Target, an SprT-like domain-containing protein: MEDWQVFCTQWQQRLKLQDWDVNVKIVSLREMGESLSGSVTYNIGKKIADIKLIKPEDYPCDSMRPQDMEETLVHELLHLHFAPLGIENDTPEQLAEEQAINALAKALIQFKRSTTPMENFPEG

Starting binder, a nanobody (VHH): QLQLVESGGGLVQAGGSMRLSCAASRNIFLILAGWHRQAPGKQRELVAKILLDLTEYADSVKGRFTISRDNTKNTVYLQMNSLKVEDTAVYYCAAYDIRTGRYYWGQGTQVTVSS

Predicted structure:
Amino acid sequence: MEDWQVFCTQWQQRLKLQDWDVNVKIVSLREMGESLSGSVTYNIGKKIADIKLIKPEDYPCDSMRPQDMEETLVHELLHLHFAPLGIENDTPEQLAEEQAINALAKALIQFKRSTTPMENFPEG
Amino acid sequence: QLQLVESGGGLVQAGGSMRLSCAASRNIFLILAGWHRQAPGKQRELVAKILLDLTEYADSVKGRFTISRDNTKNTVYLQMNSLKVEDTAVYYCAAYDIRTGRYYWGQGTQVTVSS
Repeated sequence: MEDWQVFCTQWQQRLKLQDWDVNVKIVSLREMGESLSGSVTYNIGKKIADIKLIKPEDYPCDSMRPQDMEETLVHELLHLHFAPLGIENDTPEQLAEEQAINALAKALIQFKRSTTPMENFPEG
Repeated sequence: QLQLVESGGGLVQAGGSMRLSCAASRNIFLILAGWHRQAPGKQRELVAKILLDLTEYADSVKGRFTISRDNTKNTVYLQMNSLKVEDTAVYYCAAYDIRTGRYYWGQGTQVTVSS
């Protein structure tokens, strides 16, 4: 079993989030209480955060997209950079933030794995 | 649309230094940027890439080249130190907009390293 707390610490360093105290817990869908792949709760003043990632066996069996726990971890960590904006739930601003985080998380995972489009650009 | 304009190339003696600039026509915050080079008779190769503050380099330039960016000037840089004759190539700036999936190239700038 992989140590997701170690992965989190490494990603905190890459993302310049070393000043946050982040705990990662792998949870069941029942414990998550919602149909989410991950969640984060935090205290900005103390720079403390708790990330929950859903365990692989609880991923929706009818999902048309691959589930990527590491990308989900990066997604949740990225929320800590946006947290000071104080964007309210269920607003157009929250949707825009979530879309930006999705694009960034995907690109950062590709960057780390050397699978960006820049790697596979054979003839200019 | 995103336009990229390279500058800073030219002739330099081996062991010398040179800095390339790539000016973008708009904000580059959500841009994966990079430098490629193509030597005569060879295929174009990725030299360095940058996303946010993360950087990576080809093994052949690691420790000698540094990629950086200045978001206030919409500019990406390639600092090249300890230059070798083998570094002679046309250097191209490239940008990938992670939001739209679109890819852009500059026109290239020649770097020639003489012994």

The site combined a largely hydrophobic helical face of the target (Ala103, Leu104, Ala107, Leu108, Phe111) with Arg14 and Lys16 and a C-terminal loop running to Gly124. All three binder CDRs touched the helix, and framework residues helped cover the loop. Numbering is sequential along each chain and follows no antibody scheme.

All structures and binding effects here were computed, not measured. Each mutant was compared with the incumbent, the best design up to that point.

## Mutant 1: Leu54Val

Binder Leu54, in CDR2, lay against target Arg14, Leu108 and Phe111. Applied to the starting design, Leu54Val was predicted to be detrimental to binding. The mutant could not be placed reliably on the target. Valine is shorter and may have failed to span the same surface.

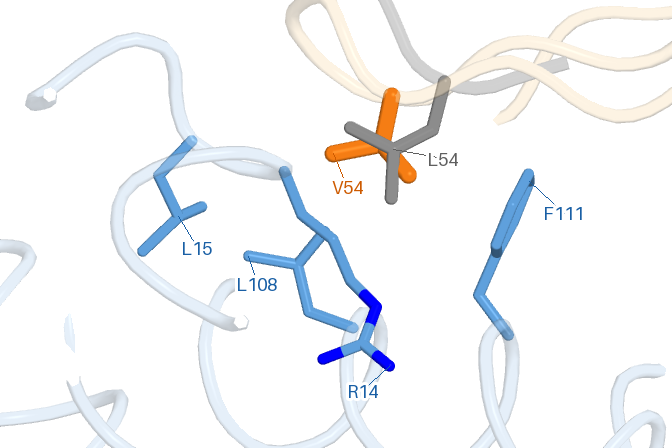
Leu54Val, with the old side chain in gray, the new one in orange, and target Arg14, Leu15, Leu108 and Phe111 in blue. Each close-up shows one of several predicted models, with close polar atoms joined by dashes; a bond that most other predictions lack is treated as absent in the text.

## Mutant 2: Lys49Arg

Binder Lys49, in CDR2, touched target Phe111 and formed a salt bridge with Glu119. The Lys49Arg mutant was modelled as binding far less tightly than the incumbent, and its position was uncertain. Since the charge was retained, the bulkier guanidinium group was probably the difficulty.

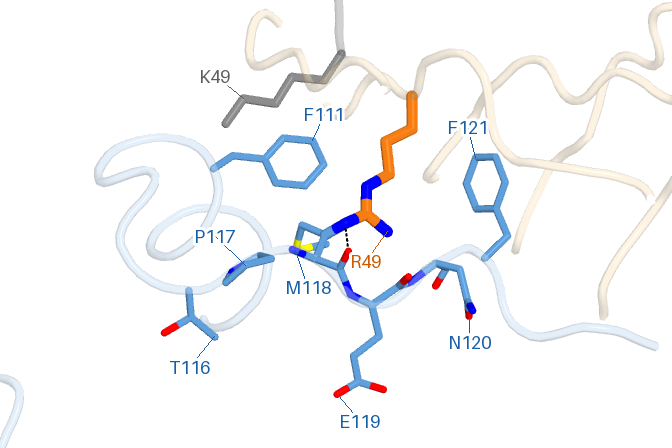
Lys49Arg with target Phe111 and the loop from Thr116 to Phe121.

## Mutant 3: Glu56Arg

Binder Glu56, in CDR2, rested on target Phe111. The prediction for Glu56Arg was a gain, and it became the incumbent.

Arginine kept that contact, reached target Met118 and hydrogen-bonded to the backbone of Phe111 and Ser114. Carbonyls exposed at the end of a helix suit a positive donor better than a carboxylate, which may explain the gain. The binder also shifted: its Phe29 met target Leu15, Lys16 and His81, its Leu32 left Thr116 and Met118, and its His36 left Met118.

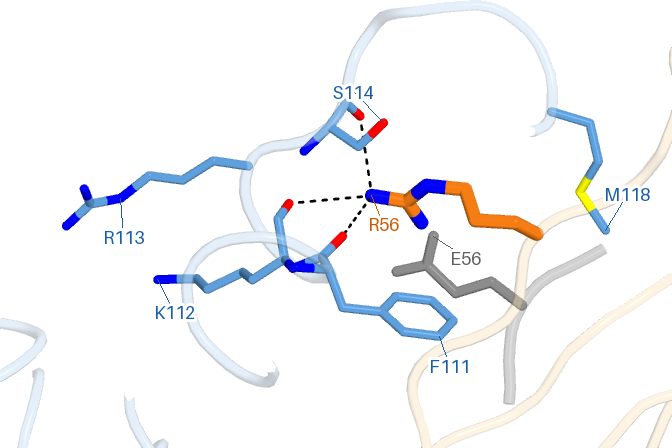
Glu56Arg with target Phe111, Ser114 and Met118.

## Mutant 4: Leu52Ile

In the shifted complex, binder Leu52 of CDR2 sat among target Arg14, Leu15 and Leu108. Leu52Ile was computed to be a probably worse binder. Isoleucine kept the same partners, and binder Leu54 gained target Leu108, but binder Ile98 lost Ala107 and binder Tyr103 lost a hydrogen bond to the Glu123 backbone. Branching nearer the main chain may have altered how the binder sat.

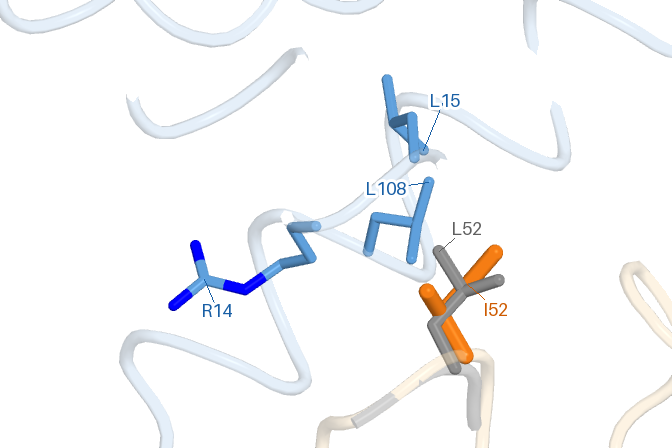
Leu52Ile with target Arg14, Leu15 and Leu108.

## Mutant 5: Asp53Asn

Binder Asp53, in CDR2, formed a salt bridge with target Arg14. Relative to the incumbent, Asp53Asn was expected to be strongly detrimental to binding. No dependable arrangement of the complex emerged. Asparagine has nearly the same shape without the charge, suggesting that the ion pair mattered.

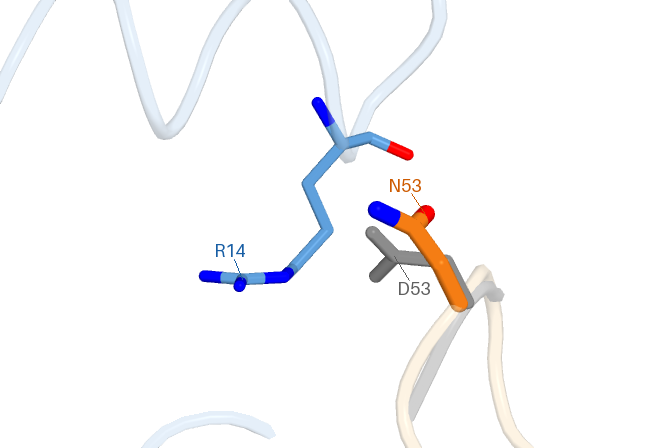
Asp53Asn, laid onto the earlier design's pose, with target Arg14.

## Mutant 6: Lys49Arg alongside Arg56

Binder Lys49 now touched target Phe111, Met118 and Phe121 and hydrogen-bonded to the Glu119 backbone. Per the model, Lys49Arg probably lowered affinity in this setting too. Arginine bonded to the Met118 backbone instead and lost Phe121. Binder Leu46 left target Asn120 and Phe121, and binder Arg56 lost its bond to Ser114. Lysine seemed to fit the loop better.

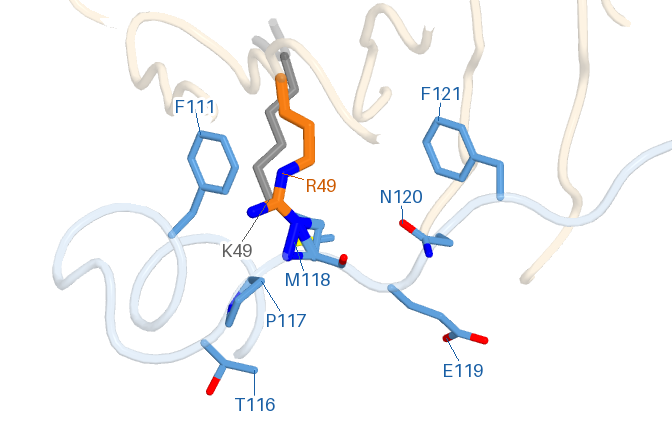
Lys49Arg with target Phe111, Met118, Glu119 and Phe121.

## Mutant 7: Arg56Thr

Binder Arg56 lay on target Phe111 and Met118 and bonded to the backbone of Phe111 and Ser114. Arg56Thr was predicted to be highly detrimental to binding. The model gave no trustworthy placement, but threonine was presumably too short to reach those carbonyls.

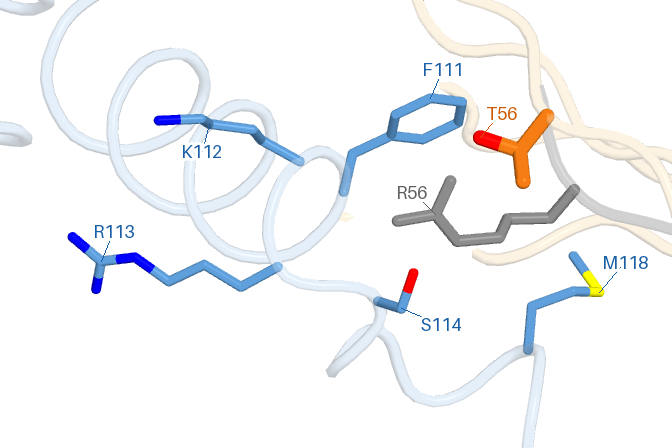
Arg56Thr with target Phe111, Ser114 and Met118.

## Mutant 8: Tyr57Pro

Binder Tyr57, in CDR2, only grazed target Met118. The Tyr57Pro complex was modelled as less tight than the incumbent's. Proline was equally peripheral, but hydrogen bonds from binder Lys49 to target Glu119 and from binder Arg56 to Ser114 disappeared. Its ring may have constrained the backbone that positioned those donors.

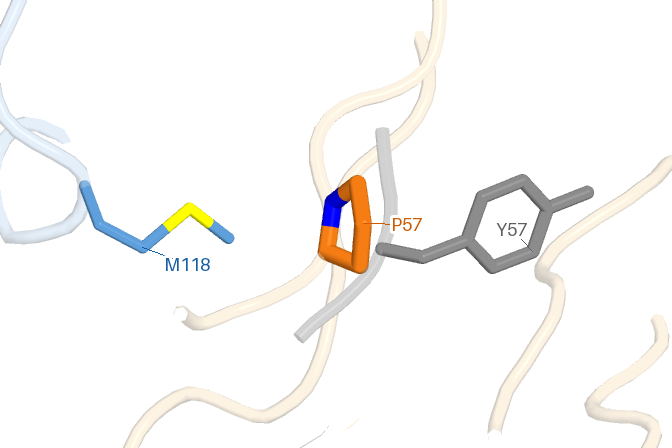
Tyr57Pro with target Met118.

## Mutant 9: Thr55Trp

Binder Thr55, in CDR2, made marginal contact with target Phe111. The computed result for Thr55Trp was a large loss, with no well-defined complex. A bulky indole may have disturbed the neighbouring binder residues Leu54 and Arg56.

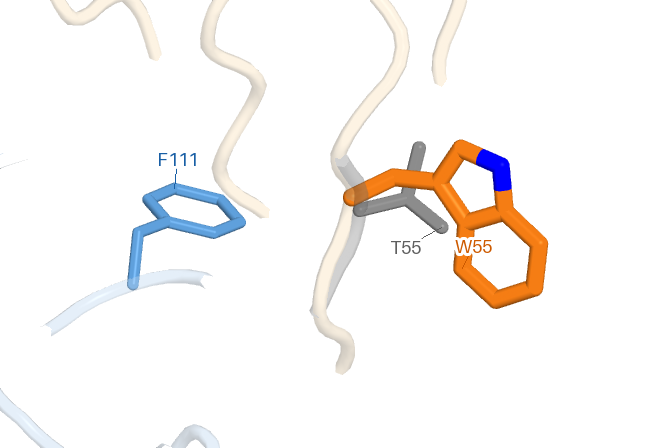
Thr55Trp with target Phe111.

## Mutant 10: Asp53Ala

This replacement removed the carboxylate that paired binder Asp53 with target Arg14. By prediction, Asp53Ala was probably a much worse binder, and its placement was unresolved. Together with the asparagine result, this pointed to a need for negative charge here.

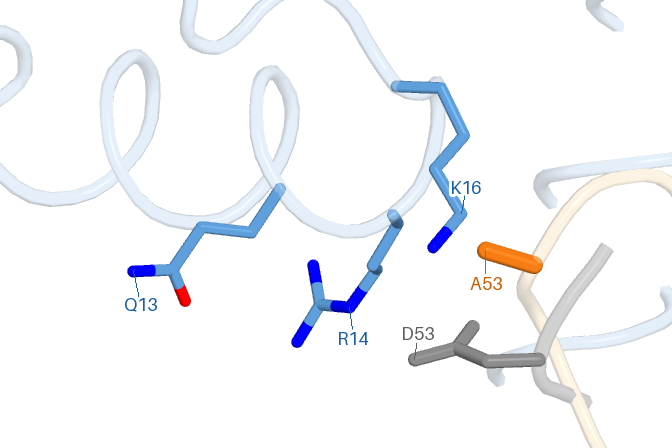
Asp53Ala with target Gln13, Arg14 and Lys16.

## Mutant 11: Arg56His

Histidine took the place of binder Arg56, the donor to the target backbone at Phe111 and Ser114. Arg56His was expected to bind far more weakly than the incumbent. No reliable geometry was obtained. Shorter and mostly neutral, histidine probably lacked arginine's combination of reach and positive charge, as did glutamate and threonine.

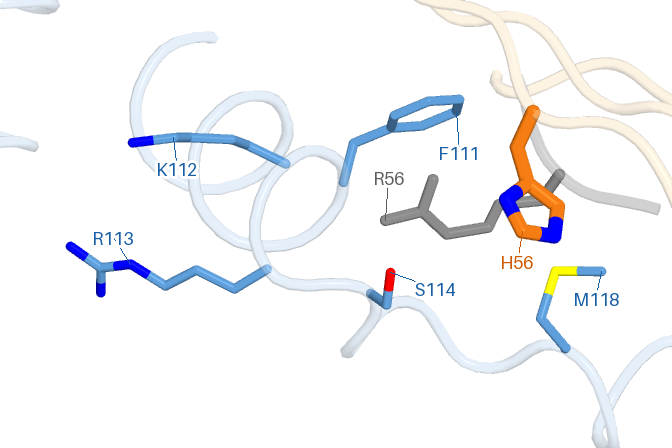
Arg56His with target Phe111, Ser114 and Met118.

## Mutant 12: Ile98Phe

Binder Ile98, in CDR3, covered target Ala103, Leu104 and Ala107. Per the model, Ile98Phe probably boosted affinity, making Glu56Arg+Ile98Phe the incumbent.

Phenylalanine kept those partners and added target Pro122. The small alanines plausibly left room for a broad ring against the helix. Binder Leu32 also gained Pro122, and binder Leu54 gained Leu108. The added packing apparently outweighed the loss of hydrogen bonds from binder Lys49 to Glu119 and binder Arg56 to Ser114, and of binder Arg99's contact with Ala100.

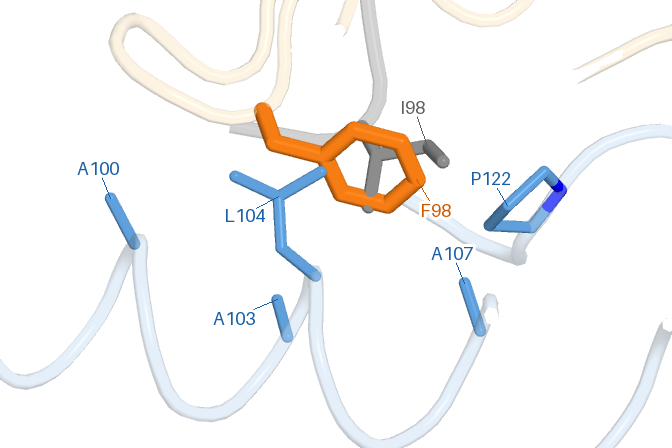
Ile98Phe with target Ala103, Leu104, Ala107 and Pro122.

## Mutant 13: Gly34Phe

Binder Gly34, in CDR1, scarcely reached target Phe121. The prediction for Gly34Phe was essentially no change, so the incumbent stayed. The new ring found no consistent partner on the target. Binder Arg56 gained target Met118, while binder Leu32 lost Phe121 and Pro122 and binder Ala94 lost Phe121. These changes may have offset one another.

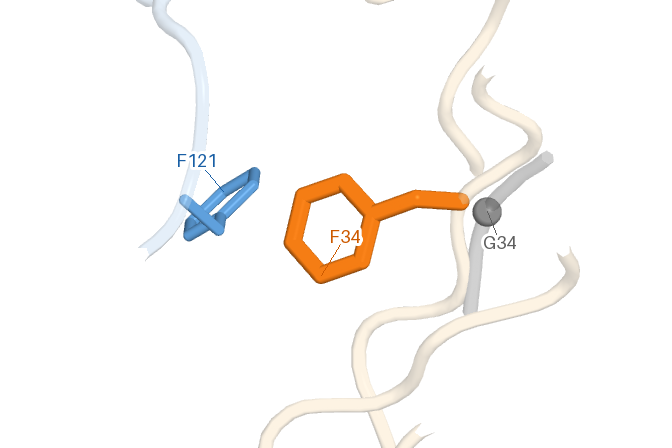
Gly34Phe with target Phe121.

## Mutant 14: Phe98Leu

Binder Phe98 spanned target Ala103, Leu104, Ala107 and Pro122. In the calculation, Phe98Leu was probably a far worse binder. Leucine held only Leu104 and Ala107, and binder Leu32 lost Pro122, although binder Lys49 and Arg99 recovered their links to Glu119 and Ala100. Shape seemed important, since both isoleucine and phenylalanine had reached Ala103.

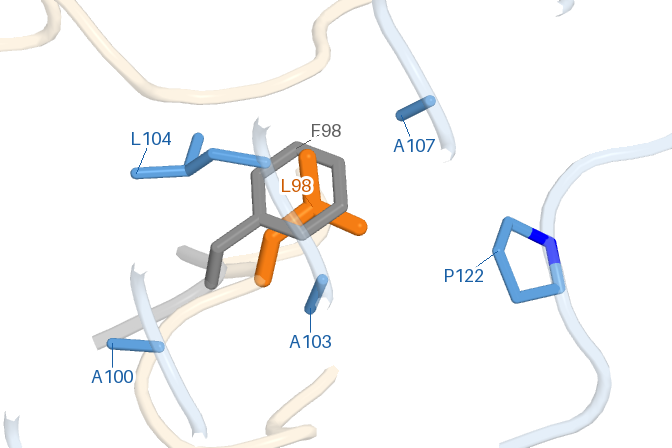
Phe98Leu with target Ala103, Leu104, Ala107 and Pro122.

## Mutant 15: Leu32Phe

Binder Leu32, in CDR1, nestled among target Phe111, Phe121 and Pro122. Relative to the incumbent, Leu32Phe was expected to be detrimental to binding. The ring kept the same partners, and binder Tyr103 gained a hydrogen bond to the Phe121 backbone. The contacts did not explain the loss.

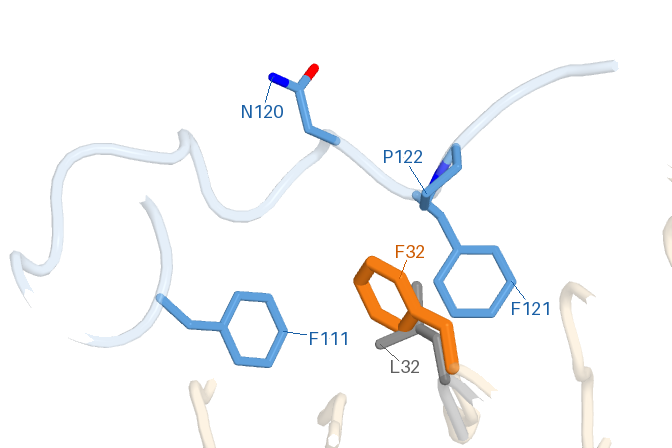
Leu32Phe with target Phe111, Phe121 and Pro122.

## Mutant 16: Ala33Arg

Binder Ala33, in CDR1, brushed target Phe121. According to the model, Ala33Arg probably lowered affinity. Arginine added no direct contact. Binder Lys49 regained its bond to target Glu119 and binder Arg56 gained Met118, but binder Leu32 lost Pro122. These mixed changes left the cause unclear.

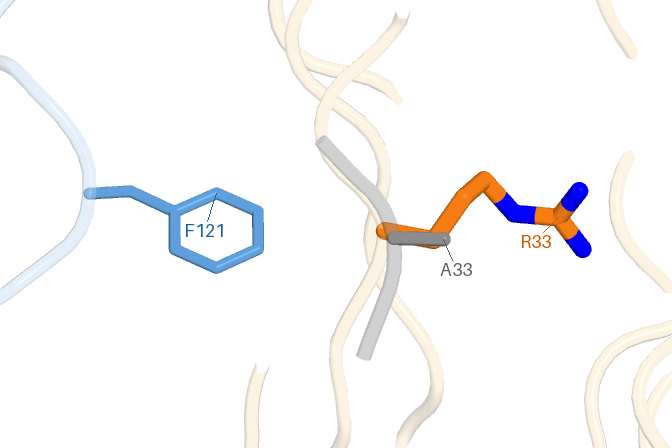
Ala33Arg with target Phe121.

## Mutant 17: Tyr103Thr

Binder Tyr103, in CDR3, touched target Phe121 and Gly124 and hydrogen-bonded to the backbone of Pro122 and Gly124. Tyr103Thr was predicted to be beneficial for binding and was carried forward.

Threonine kept the Phe121 contact and the Pro122 bond while releasing Gly124. In the binder framework, His36 now touched target Asn120 and bonded to the Phe121 backbone, and the backbone of Arg44 bonded to Asn120. Binder Leu32 lost Pro122, and binder Leu54 lost Leu108. The smaller side chain may have let the target's tail settle against the framework.

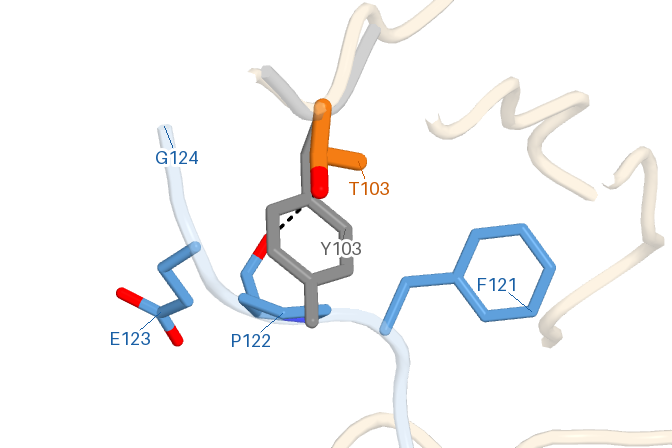
Tyr103Thr with target Phe121, Pro122, Glu123 and Gly124.

## Mutant 18: Thr55Ala

Binder Thr55 still sat at the fringe of target Phe111. The Thr55Ala mutant was modelled as binding about as tightly as the incumbent and was not retained. Alanine made the same glancing contact. This position apparently tolerated a smaller side chain, though not the bulk of tryptophan.

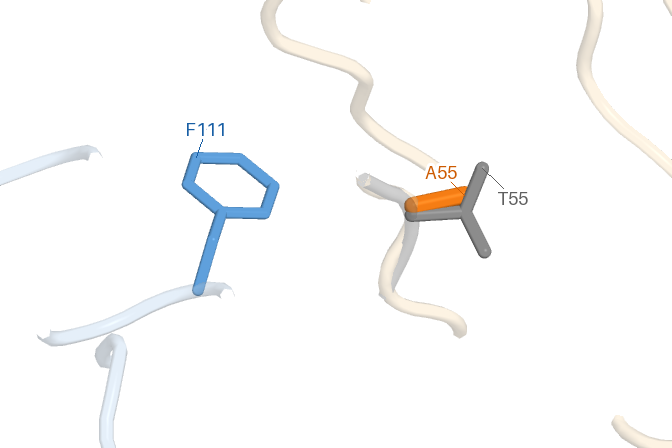
Thr55Ala with target Phe111.

## What the predictions favored

The best design, Glu56Arg+Ile98Phe+Tyr103Thr, was predicted to bind far better than the starting nanobody, and its interface was modelled with confidence.

Its sequence: QLQLVESGGGLVQAGGSMRLSCAASRNIFLILAGWHRQAPGKQRELVAKILLDLTRYADSVKGRFTISRDNTKNTVYLQMNSLKVEDTAVYYCAAYDFRTGRTYWGQGTQVTVSS

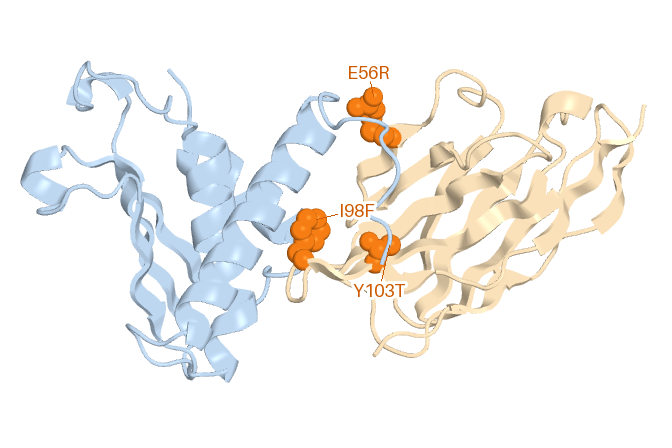
The whole final complex, with the target in pale blue, the binder in pale orange, and Glu56Arg+Ile98Phe+Tyr103Thr as orange spheres.

Along the target's helices, the predictions favored hydrophobic side chains of particular shapes. Binder Phe29, Leu30, Leu32, Leu51, Leu52, Leu54 and Phe98 supplied most of this surface, although positions 29, 30 and 51 were never varied. Phenylalanine did best at 98, over target Ala103 and Ala107, while leucine outranked the alternative tried at each of 32, 52 and 54.

Around that surface, they favored a carboxylate at binder position 53 for target Arg14, arginine at 56 for the backbone just past the helix, and lysine at 49 against the loop. At binder position 103, the small, polar threonine was preferred to tyrosine, with framework His36, Arg44 and Leu46 holding the target's tail around Asn120 and Phe121.

Peripheral binder positions offered no predicted gain: phenylalanine at 34 and alanine at 55 were neutral, while arginine at 33, tryptophan at 55 and proline at 57 were costly. The predictions also argued against neutralizing Asp53, shortening Arg56, or assuming that a chemically similar replacement at the interface would be harmless.